Target, a PAS/PAC sensor hybrid histidine kinase from Caballeronia (possibly a single domain of it): MVRVLVVDDEPAIADSLSIILKDAGYEVASAADGRSALAMATEWRPDIILSDLTMPRMGGEELLRRLKRTHALAHVPMIAMSALAPRAGLGFAGFLQKPFSILAMLKLIKKTAS

Starting antibody Fv: VH: EVQLVESGGGLVKPGGSLKLSCTASGFTFSNYDMSWVRQTPEKRLEWVAFINYKLGNKYYPDTVKGRFTISRDNAENTLYLQMSSLKSEDTAIYYCARHKALSFKYWGLGTTLTVSS VL: DIQMTQSPSSLSASLGGRVTITCKASQDIYDKLAWYQHKPGKGPRLLIHYASKLLPGIPSRFSGSGSGRDYSFSISNLEPEDVATYYCLQEEGPYSFGAGTKLELK

Predicted structure:
């Protein structure tokens, strides 16, 4: 079962995405910021991270940088969720522009997990 | 029941080469990140190589980069360390280690490399 | 690169006693710290990971704590089997170990 870590500081969004992803057959965990996401990724070892970019303390770009420099986590693809596309070349595996459809999200996750 | 057995250590002159092997059993070898870690005569532990299970990405500290190459053969459940341009500072007991998350959870008993003129 | 300063380099303590070993990182390592026990003729044994999480099968008299740059490891109710060298390992960047602490019984 593919493991998806959802990172978003808004609990209502994280809960909604988690329900949708669980219904789609994914195992799901969530974190409210980049620091807690990093701790969760270390222990739980997600196959994919779906993360908002703007979060308190540690945002999605910093989370990506820390994942990439951690040898055991550097292979984990990270999909950005944001109103604006992240800068090119940062190393996100994909991007979901807000607002995005459930279908677009599920297609991108399936493509990225394969 | 996880077992890691290192072999191939020995005495080598400076500038020489040697290839270490580590045979794994008791787990699905292809599912785990693997490393080599060494203990010097001064009893210091030093990580020397890492290989990712999924993409095969390899990482080394600067002290051995360009001289050591980690590789794996998943069909033979075997991890390798090819060492070249050996220096006296490379004298150590070399351990094969299987990762759990970030940590080195399972270790072999080690194989000894001595680099001496 | 991240340097780990481990102290003390050696300890001598009585059976049933308590010891504490410390490791200080040169920068924040975000709790990515492990503690190992190493006895001659054997591979190192992982005791604690992520600063404070005890591995299954490790006695509860072993404990770890700390955050940021400052980490501690303690053994309570010392037993003869605890004679070993203990190492911390930071896992935030390229792996680096503390220099080790040799524990002996009086």
């Amino acid at each position: 079962m593919v493991r998806v870590l959802v990172v978003d500081d808004e609990p209502a969004i994280a809960d909604s995405l988690s329900i949708i992803l669980k219904d789609a057959g994914y195992e799901v965990a969530s974190a409210a910021d980049g620091r807690s996401a990093l701790a969760m990724a270390t222990e739980w070892r997600p196959d994919i991270i779906l993360s908002d970019l703007t979060m308190p303390r540690m945002g999605g770009e910093e989370l990506l940088r820390r994942l990439k420099r951690t040898h055991a986590l550097a292979h984990v693809p990270m999909i950005a969720m944001s109103a604006l596309a992240p800068r090119a070349g940062l190393g996100f595996a994909g991007f979901l522009q807000k607002p995005f459809s459930i279908l677009a999200m599920l297609k991108l996750i399936k493509k990225t997990a394969s | 029941e996880v077992q890691l057995v290192e072999s191939g250590g020995g005495l080598v002159k400076p500038g020489g080469s040697l290839k270490l092997s580590c045979t794994a059993s008791g787990f699905t070898f292809s599912n785990y990140d693997m490393s080599w870690v060494r203990q010097t005569p001064e009893k210091r532990l030093e990580w020397v190589a890492f290989i990712n299970y999924k993409l095969g990405n390899k990482y080394y500290p600067d002290t051995v980069k360009g001289r050591f190459t980690i590789s794996r053969d998943n069909a033979e459940n075997t991890l390798y360390l090819q060492m070249s341009s050996l220096k006296s500072e490379d004298t150590a007991i070399y351990y094969c280690a299987r990762h759990k998350a970030l940590s080195f959870k399972y270790w072999g008993l080690g194989t000894t490399l001595t680099v001496s003129s | 690169d991240i340097q780990m300063t481990q102290s003390p380099s050696s300890l001598s303590a009585s059976l049933g006693g308590r010891v504490t070993i410390t490791c200080k990182a040169s920068q924040d390592i975000y709790d990515k710290l492990a503690w190992y026990q190493h006895k001659p003729g054997k591979g190192p044994r992982l005791l604690i990971h992520y600063a404070s999480k005890l591995l299954p099968g490790i006695p509860s008299r072993f404990s770890g704590s700390g955050s940021g740059r400052d980490y501690s490891f303690s053994i309570s109710n010392l037993e003869p089997e605890d004679v070993a060298t203990y190492y911390c390992l930071q896992e935030e960047g390229p792996y680096s170990f503390g220099a080790g602490t040799k524990l002996e019984l009086k």

The site spans the target's helical residues Arg35, Leu38, Ala39, Thr42, Glu43, Glu62, Arg66 and Arg69, and its loop residues Arg45, Met58, Thr70, His71, Ala72, Ala74 and His75. Binder residues carry H: (heavy) or L: (light) and are numbered sequentially along each chain; unprefixed residues are the target's. All structures and binding effects here are computed predictions, not experimental findings. Each design is compared with its parent, the best design so far.

Design 1, H:Leu55Ala, is expected to be a weaker binder. In the parent, this CDR-H2 leucine rests against His75. The variant cannot be placed reliably, but alanine's shorter reach may cost a contact that helps in this setting.

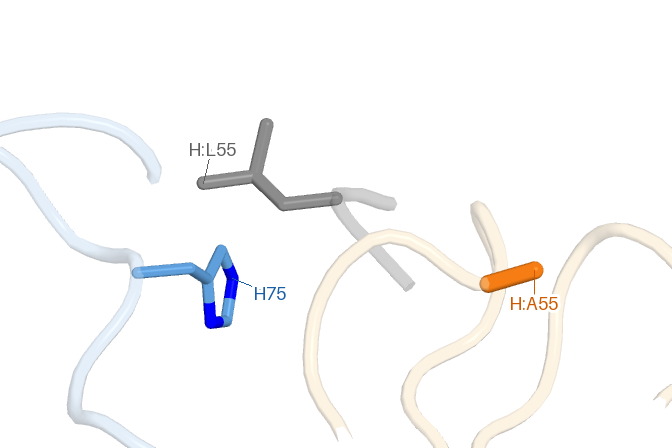
H:Leu55Ala near His75, with the old side chain gray, the new one orange and target residues blue. In every panel, a dashed line is a polar contact in that particular model; the text goes by what most predictions agree on, which may be fewer bonds.

Design 2 combines H:Leu55Pro, H:Tyr59Gly, L:Tyr50Asp and L:Glu92Leu, and much weaker binding is expected. The parent's residues contact, respectively, His75, His71, the Ala39/Thr42 patch and the Arg66/Arg69 pair. No dependable pose emerges, though leucine cannot keep the glutamate's salt bridges to those arginines.

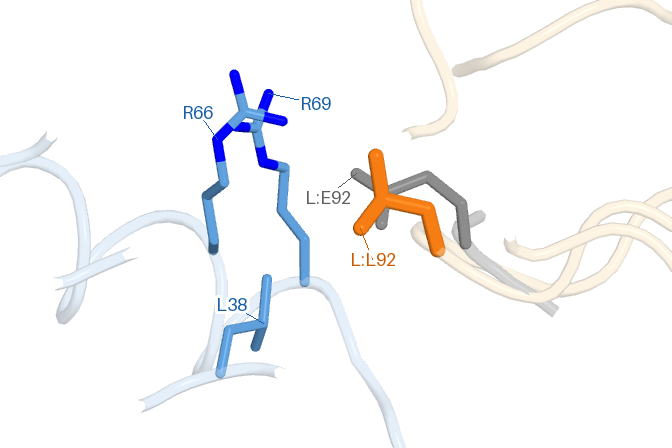
L:Glu92Leu with Leu38, Arg66 and Arg69.

With H:Asp33Ser, H:Ala101Glu, H:Leu102Met and L:Lys53Ile, design 3 is expected to be a far weaker binder. Serine removes the charge that pairs with Arg45, while the CDR-H3 substitutions alter an alanine grazing Thr42 and a leucine lying against Thr42 and Thr70. The pose is uncertain, and no single cause can be assigned.

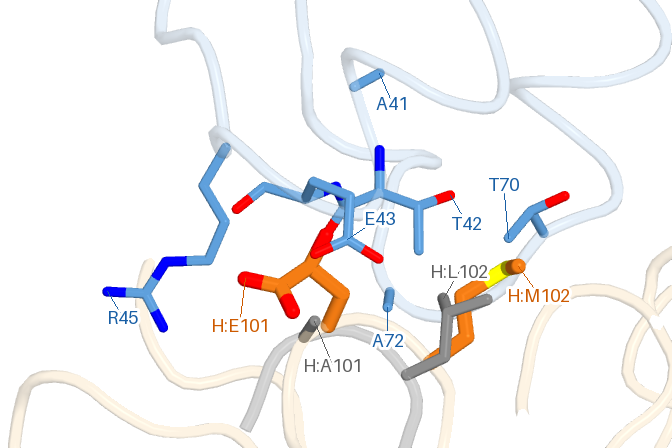
H:Ala101Glu and H:Leu102Met with Thr42, Glu43, Arg45, Thr70 and Ala72.

Design 4, L:Asp28Glu, is expected to bind about as well as the parent and is not kept. The CDR-L1 aspartate only brushes Arg35, and glutamate finds no stable partner, so there is apparently little to lose here.

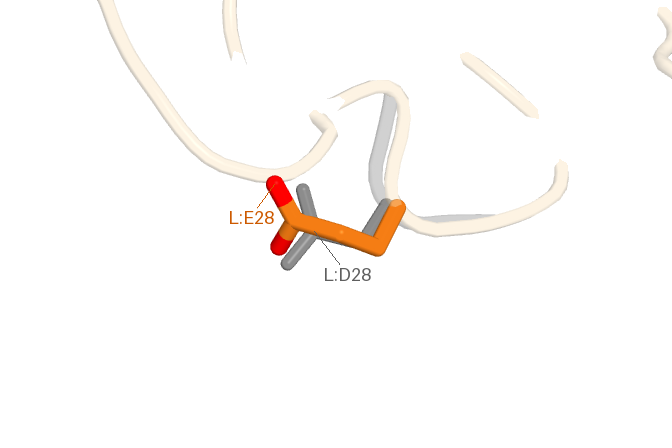
L:Asp28Glu, with no target residue close enough to be drawn.

L:Lys53Tyr gives design 5, an expected weaker binder. This CDR-L2 lysine has no persistent target contact and the variant has no reliable pose, so the contacts do not explain the result.

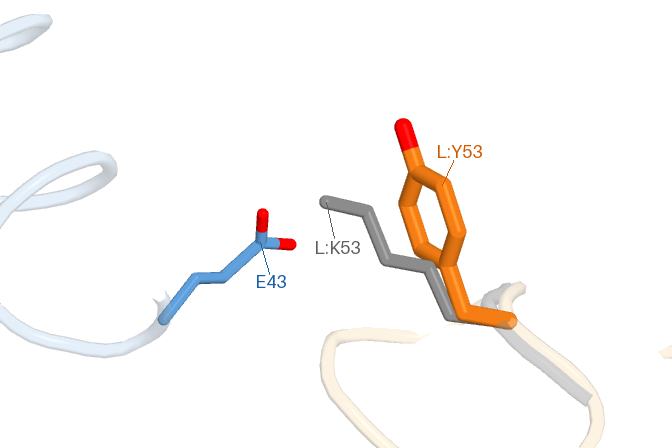
L:Lys53Tyr with Glu43.

Design 6 carries H:Leu55Phe, H:Ala101Ile, L:Asp28Pro and L:Glu92Leu, and is expected to bind much more weakly. It enlarges side chains beside His75 and Thr42 and removes acids near Arg35, Arg66 and Arg69. Its placement is unresolved; crowding and lost charge pairing are both plausible.

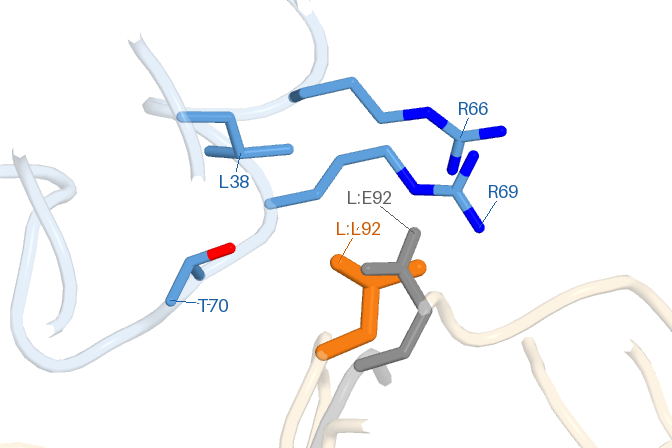
L:Glu92Leu with Leu38, Arg66, Arg69 and Thr70.

For design 7, with H:Asn52Gln, L:Tyr30Glu, L:Lys32Val and L:Tyr50Leu, the expectation is weaker binding. The parent's asparagine meets His75, L:Tyr30 lies against Arg35 and Arg66, L:Lys32 hydrogen-bonds to Thr70, and L:Tyr50 covers Ala39 and Thr42. The new contacts are undetermined, but an acid near the arginines seemingly fails to offset the combined changes, including two lost rings.

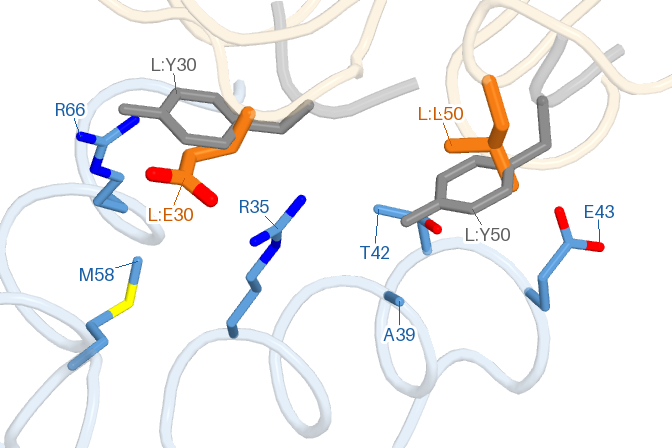
L:Tyr30Glu and L:Tyr50Leu with Arg35, Ala39, Thr42, Glu43, Met58 and Arg66.

Design 8, L:Lys32Leu alone, is expected to be a weaker binder. Lysine lays its aliphatic stem on Leu38 and hydrogen-bonds to Thr70. Leucine offers only the nonpolar part, suggesting that this position prefers a flexible polar side chain, although the variant's pose is uncertain.

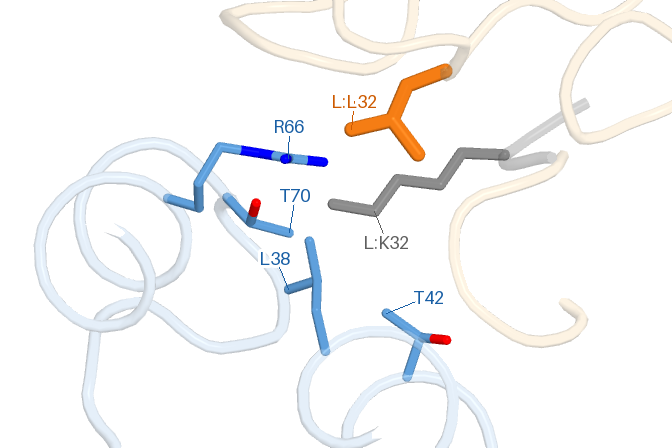
L:Lys32Leu with Leu38, Thr42, Arg66 and Thr70.

H:Tyr53Asn, H:Leu55Thr, H:Tyr59Gln and L:Lys53His make design 9 a much weaker binder in the prediction. The heavy-chain substitutions shrink CDR-H2 residues that skim Arg45 or pack against His75 and His71. Reduced coverage of the histidines may contribute, but no trustworthy pose confirms it.

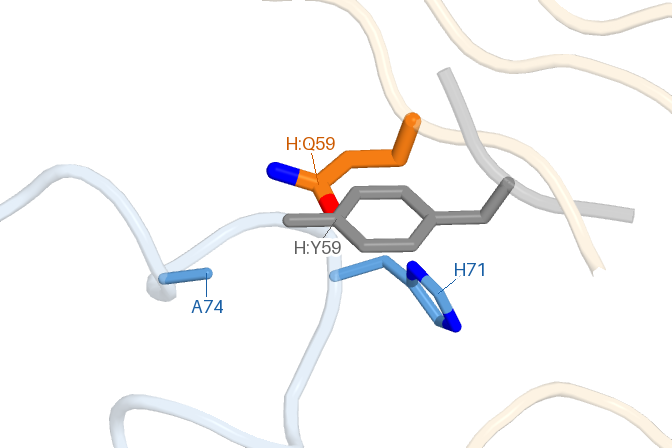
H:Tyr59Gln with His71 and Ala74.

Design 10, L:Glu92Asp, is expected to be a stronger binder and becomes the parent. The shorter CDR-L3 acid keeps both salt bridges, to Arg66 and Arg69, and adds backbone hydrogen bonds with Arg69 and Thr70. Elsewhere, L:Asp28 gains a salt bridge to Arg35 and H:Leu102 reaches Leu73, while L:Tyr30 loses its hydrogen bond to Arg66. Removing one methylene probably lets the loop sit closer without giving up charge pairing.

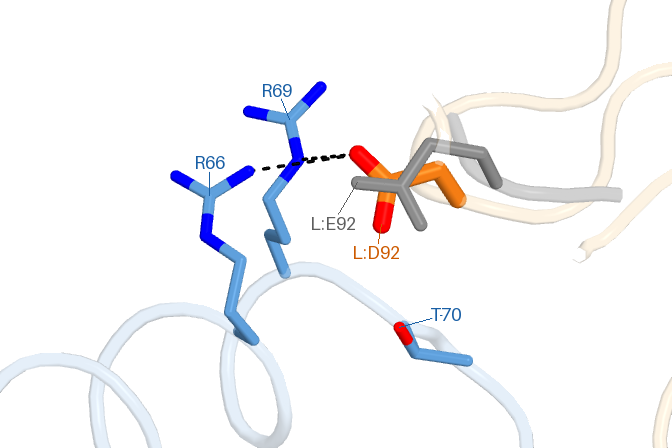
L:Glu92Asp with Arg66, Arg69 and Thr70.

Design 11 introduces H:Asp33Ile, H:Phe50Asn, H:Tyr59Thr and L:Gly93Thr, and is expected to be far weaker as a binder. H:Asp33 only grazes Arg45 and Ala72 in this parent, but two rings that pack against His71 are removed, and a branched side chain replaces the glycine beside it. With no reliable pose, disruption around His71 remains an inference.

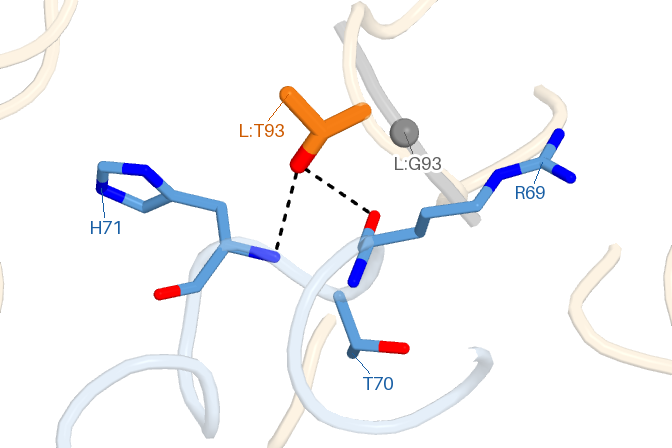
L:Gly93Thr with Arg69, Thr70 and His71.

Design 12 introduces H:Asn52Leu, H:Leu55Gly, L:Lys32Gln and L:Pro94Asp, and is expected to be a far stronger binder, so all four are carried forward. H:Leu52 trades a hydrogen bond to His75 for packing against both Ala72 and His75, which may make the contact given up by H:Gly55 dispensable. L:Asp94 hydrogen-bonds to His71, where proline only packed. L:Gln32 hardly reaches Leu38 and drops the bond to Thr70, so that bond is not essential.

Elsewhere, H:Ala101 gains contact with Glu43 and L:Tyr50 a hydrogen bond to Thr42. H:Lys54 loses its salt bridge to Asp47 and its contact with His75, and H:Leu102 leaves Thr70. The improvement cannot be credited to any one substitution.

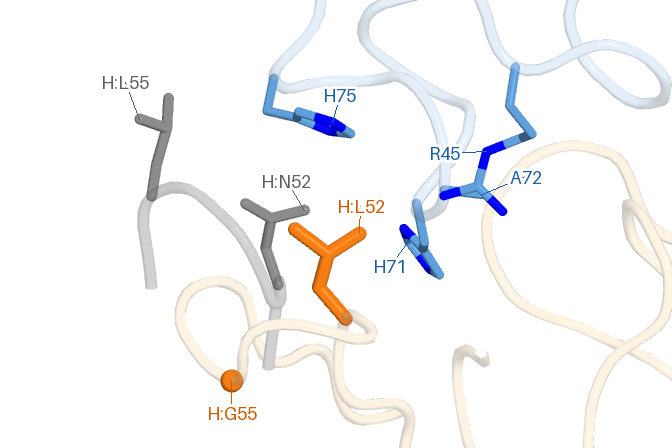
H:Asn52Leu and H:Leu55Gly with Arg45, His71, Ala72 and His75.

Design 13, with H:Asp33Ile, H:Leu102Thr, L:Tyr30Glu and L:Gly93Asn, is expected to bind far more weakly. In this parent, H:Asp33 pairs with Arg45, H:Leu102 covers Thr42, and the L:Gly93 backbone bonds to His71. L:Tyr30 packs against Arg35, Met58 and Arg66 and hydrogen-bonds to Glu62, which a glutamate might repel. The variant's own contacts are unresolved.

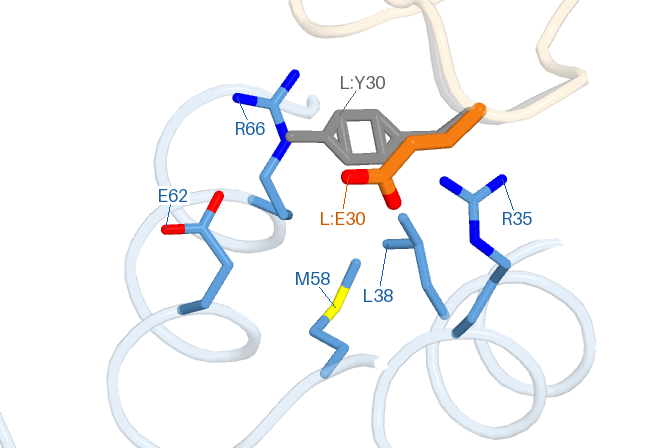
L:Tyr30Glu with Arg35, Leu38, Met58, Glu62 and Arg66.

H:Asn57Phe, H:Tyr59Asn, L:Tyr30Asn and L:Gly93Leu yield design 14, an expected much weaker binder. Asparagines are unlikely to match the tyrosines' broad contacts with His71 and the Arg35/Met58/Arg66 surface. Bulk is also added at the edge of His75 and beside His71, and the model finds no convincing pose.

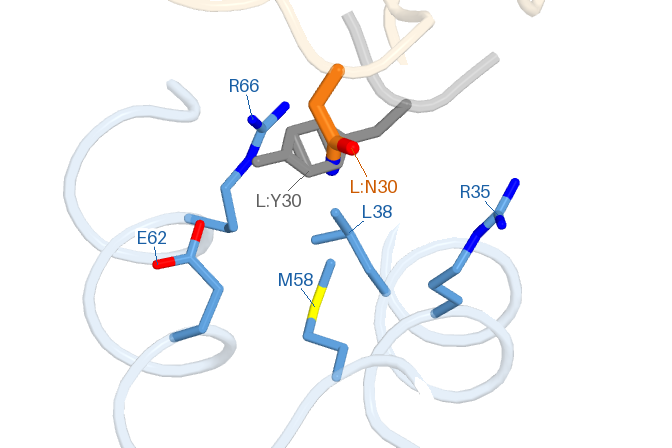
L:Tyr30Asn with Arg35, Leu38, Met58, Glu62 and Arg66.

Design 15 combines H:Leu52Asn, H:Ala101Ser, L:Asp31Gly and L:Gln32Leu, and far weaker binding is expected. The restored asparagine loses the packing against Ala72 and His75, glycine forfeits a salt bridge to Arg35, and L:Leu32 only skims Arg66. H:Ser101 gains a hydrogen bond to Thr42 but leaves Glu43. That one bond apparently does not repay the losses.

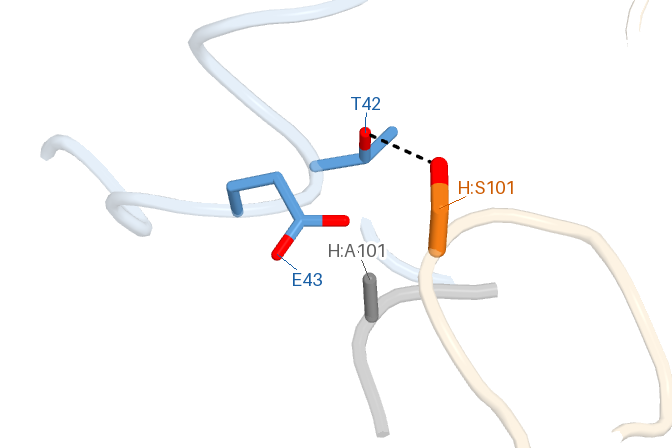
H:Ala101Ser with Thr42 and Glu43.

Design 16, carrying H:Asp33Leu, H:Lys54Leu, L:Gln32Tyr and L:Asp92Glu, is expected to be a much weaker binder. It removes the acid facing Arg45, replaces a lysine with no lasting contact, puts a large ring near Leu38, and restores the longer acid at Arg66 and Arg69. No secure pose is available to separate these effects.

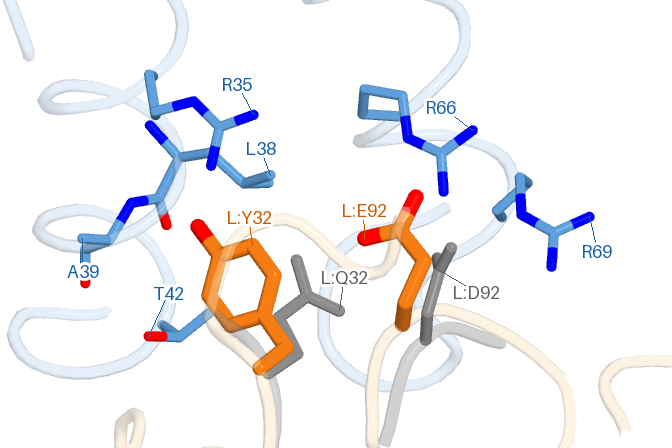
L:Asp92Glu and L:Gln32Tyr with Arg35, Leu38, Ala39, Thr42, Arg66 and Arg69.

The best overall is design 12, which carries H:Asn52Leu, H:Leu55Gly, L:Lys32Gln, L:Glu92Asp and L:Pro94Asp. It is expected to be a far stronger binder than the starting Fv, and its interface is predicted with moderate confidence.

Final sequence: VH: EVQLVESGGGLVKPGGSLKLSCTASGFTFSNYDMSWVRQTPEKRLEWVAFILYKGGNKYYPDTVKGRFTISRDNAENTLYLQMSSLKSEDTAIYYCARHKALSFKYWGLGTTLTVSS VL: DIQMTQSPSSLSASLGGRVTITCKASQDIYDQLAWYQHKPGKGPRLLIHYASKLLPGIPSRFSGSGSGRDYSFSISNLEPEDVATYYCLQEDGDYSFGAGTKLELK

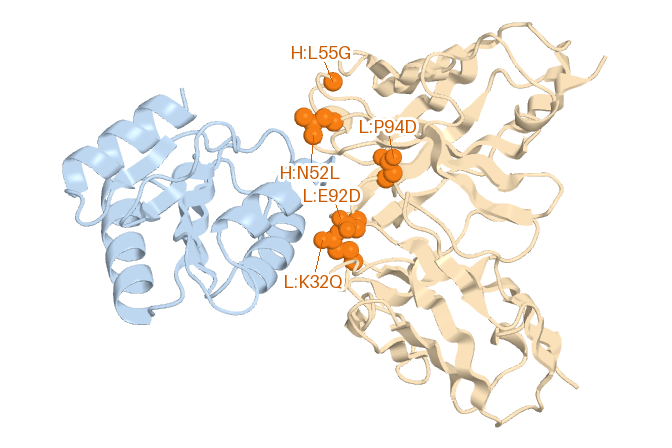
The final complex, with the target pale blue, the binder pale orange and side chains that differ from the start as orange spheres.

The predictions favor short acids facing this target's arginines: L:Asp92 at Arg66 and Arg69, L:Asp28 and L:Asp31 at Arg35, and H:Asp33 at Arg45. Of these, only the preference for aspartate over glutamate at L:92 rests on an isolated improvement. Around His71, they favor the rings of H:Trp47, H:Phe50 and H:Tyr59, with hydrogen bonds from L:Asp94 and the backbone of L:Gly93. Nonpolar side chains suit H:52, against Ala72 and His75, and H:101 and H:102, against Thr42. Tyrosines at L:30 and L:50 supply both packing and hydrogen bonds, the latter to Glu62 and to Ala39 and Thr42, respectively.

The predictions disfavor leucine at L:32, tyrosine at L:53, and shortening H:Leu55 to alanine on its own. Removing the arginine-facing acids, stripping the interface rings and enlarging H:Ala101 or L:Gly93 also look unfavorable, although that evidence comes only from combined substitutions.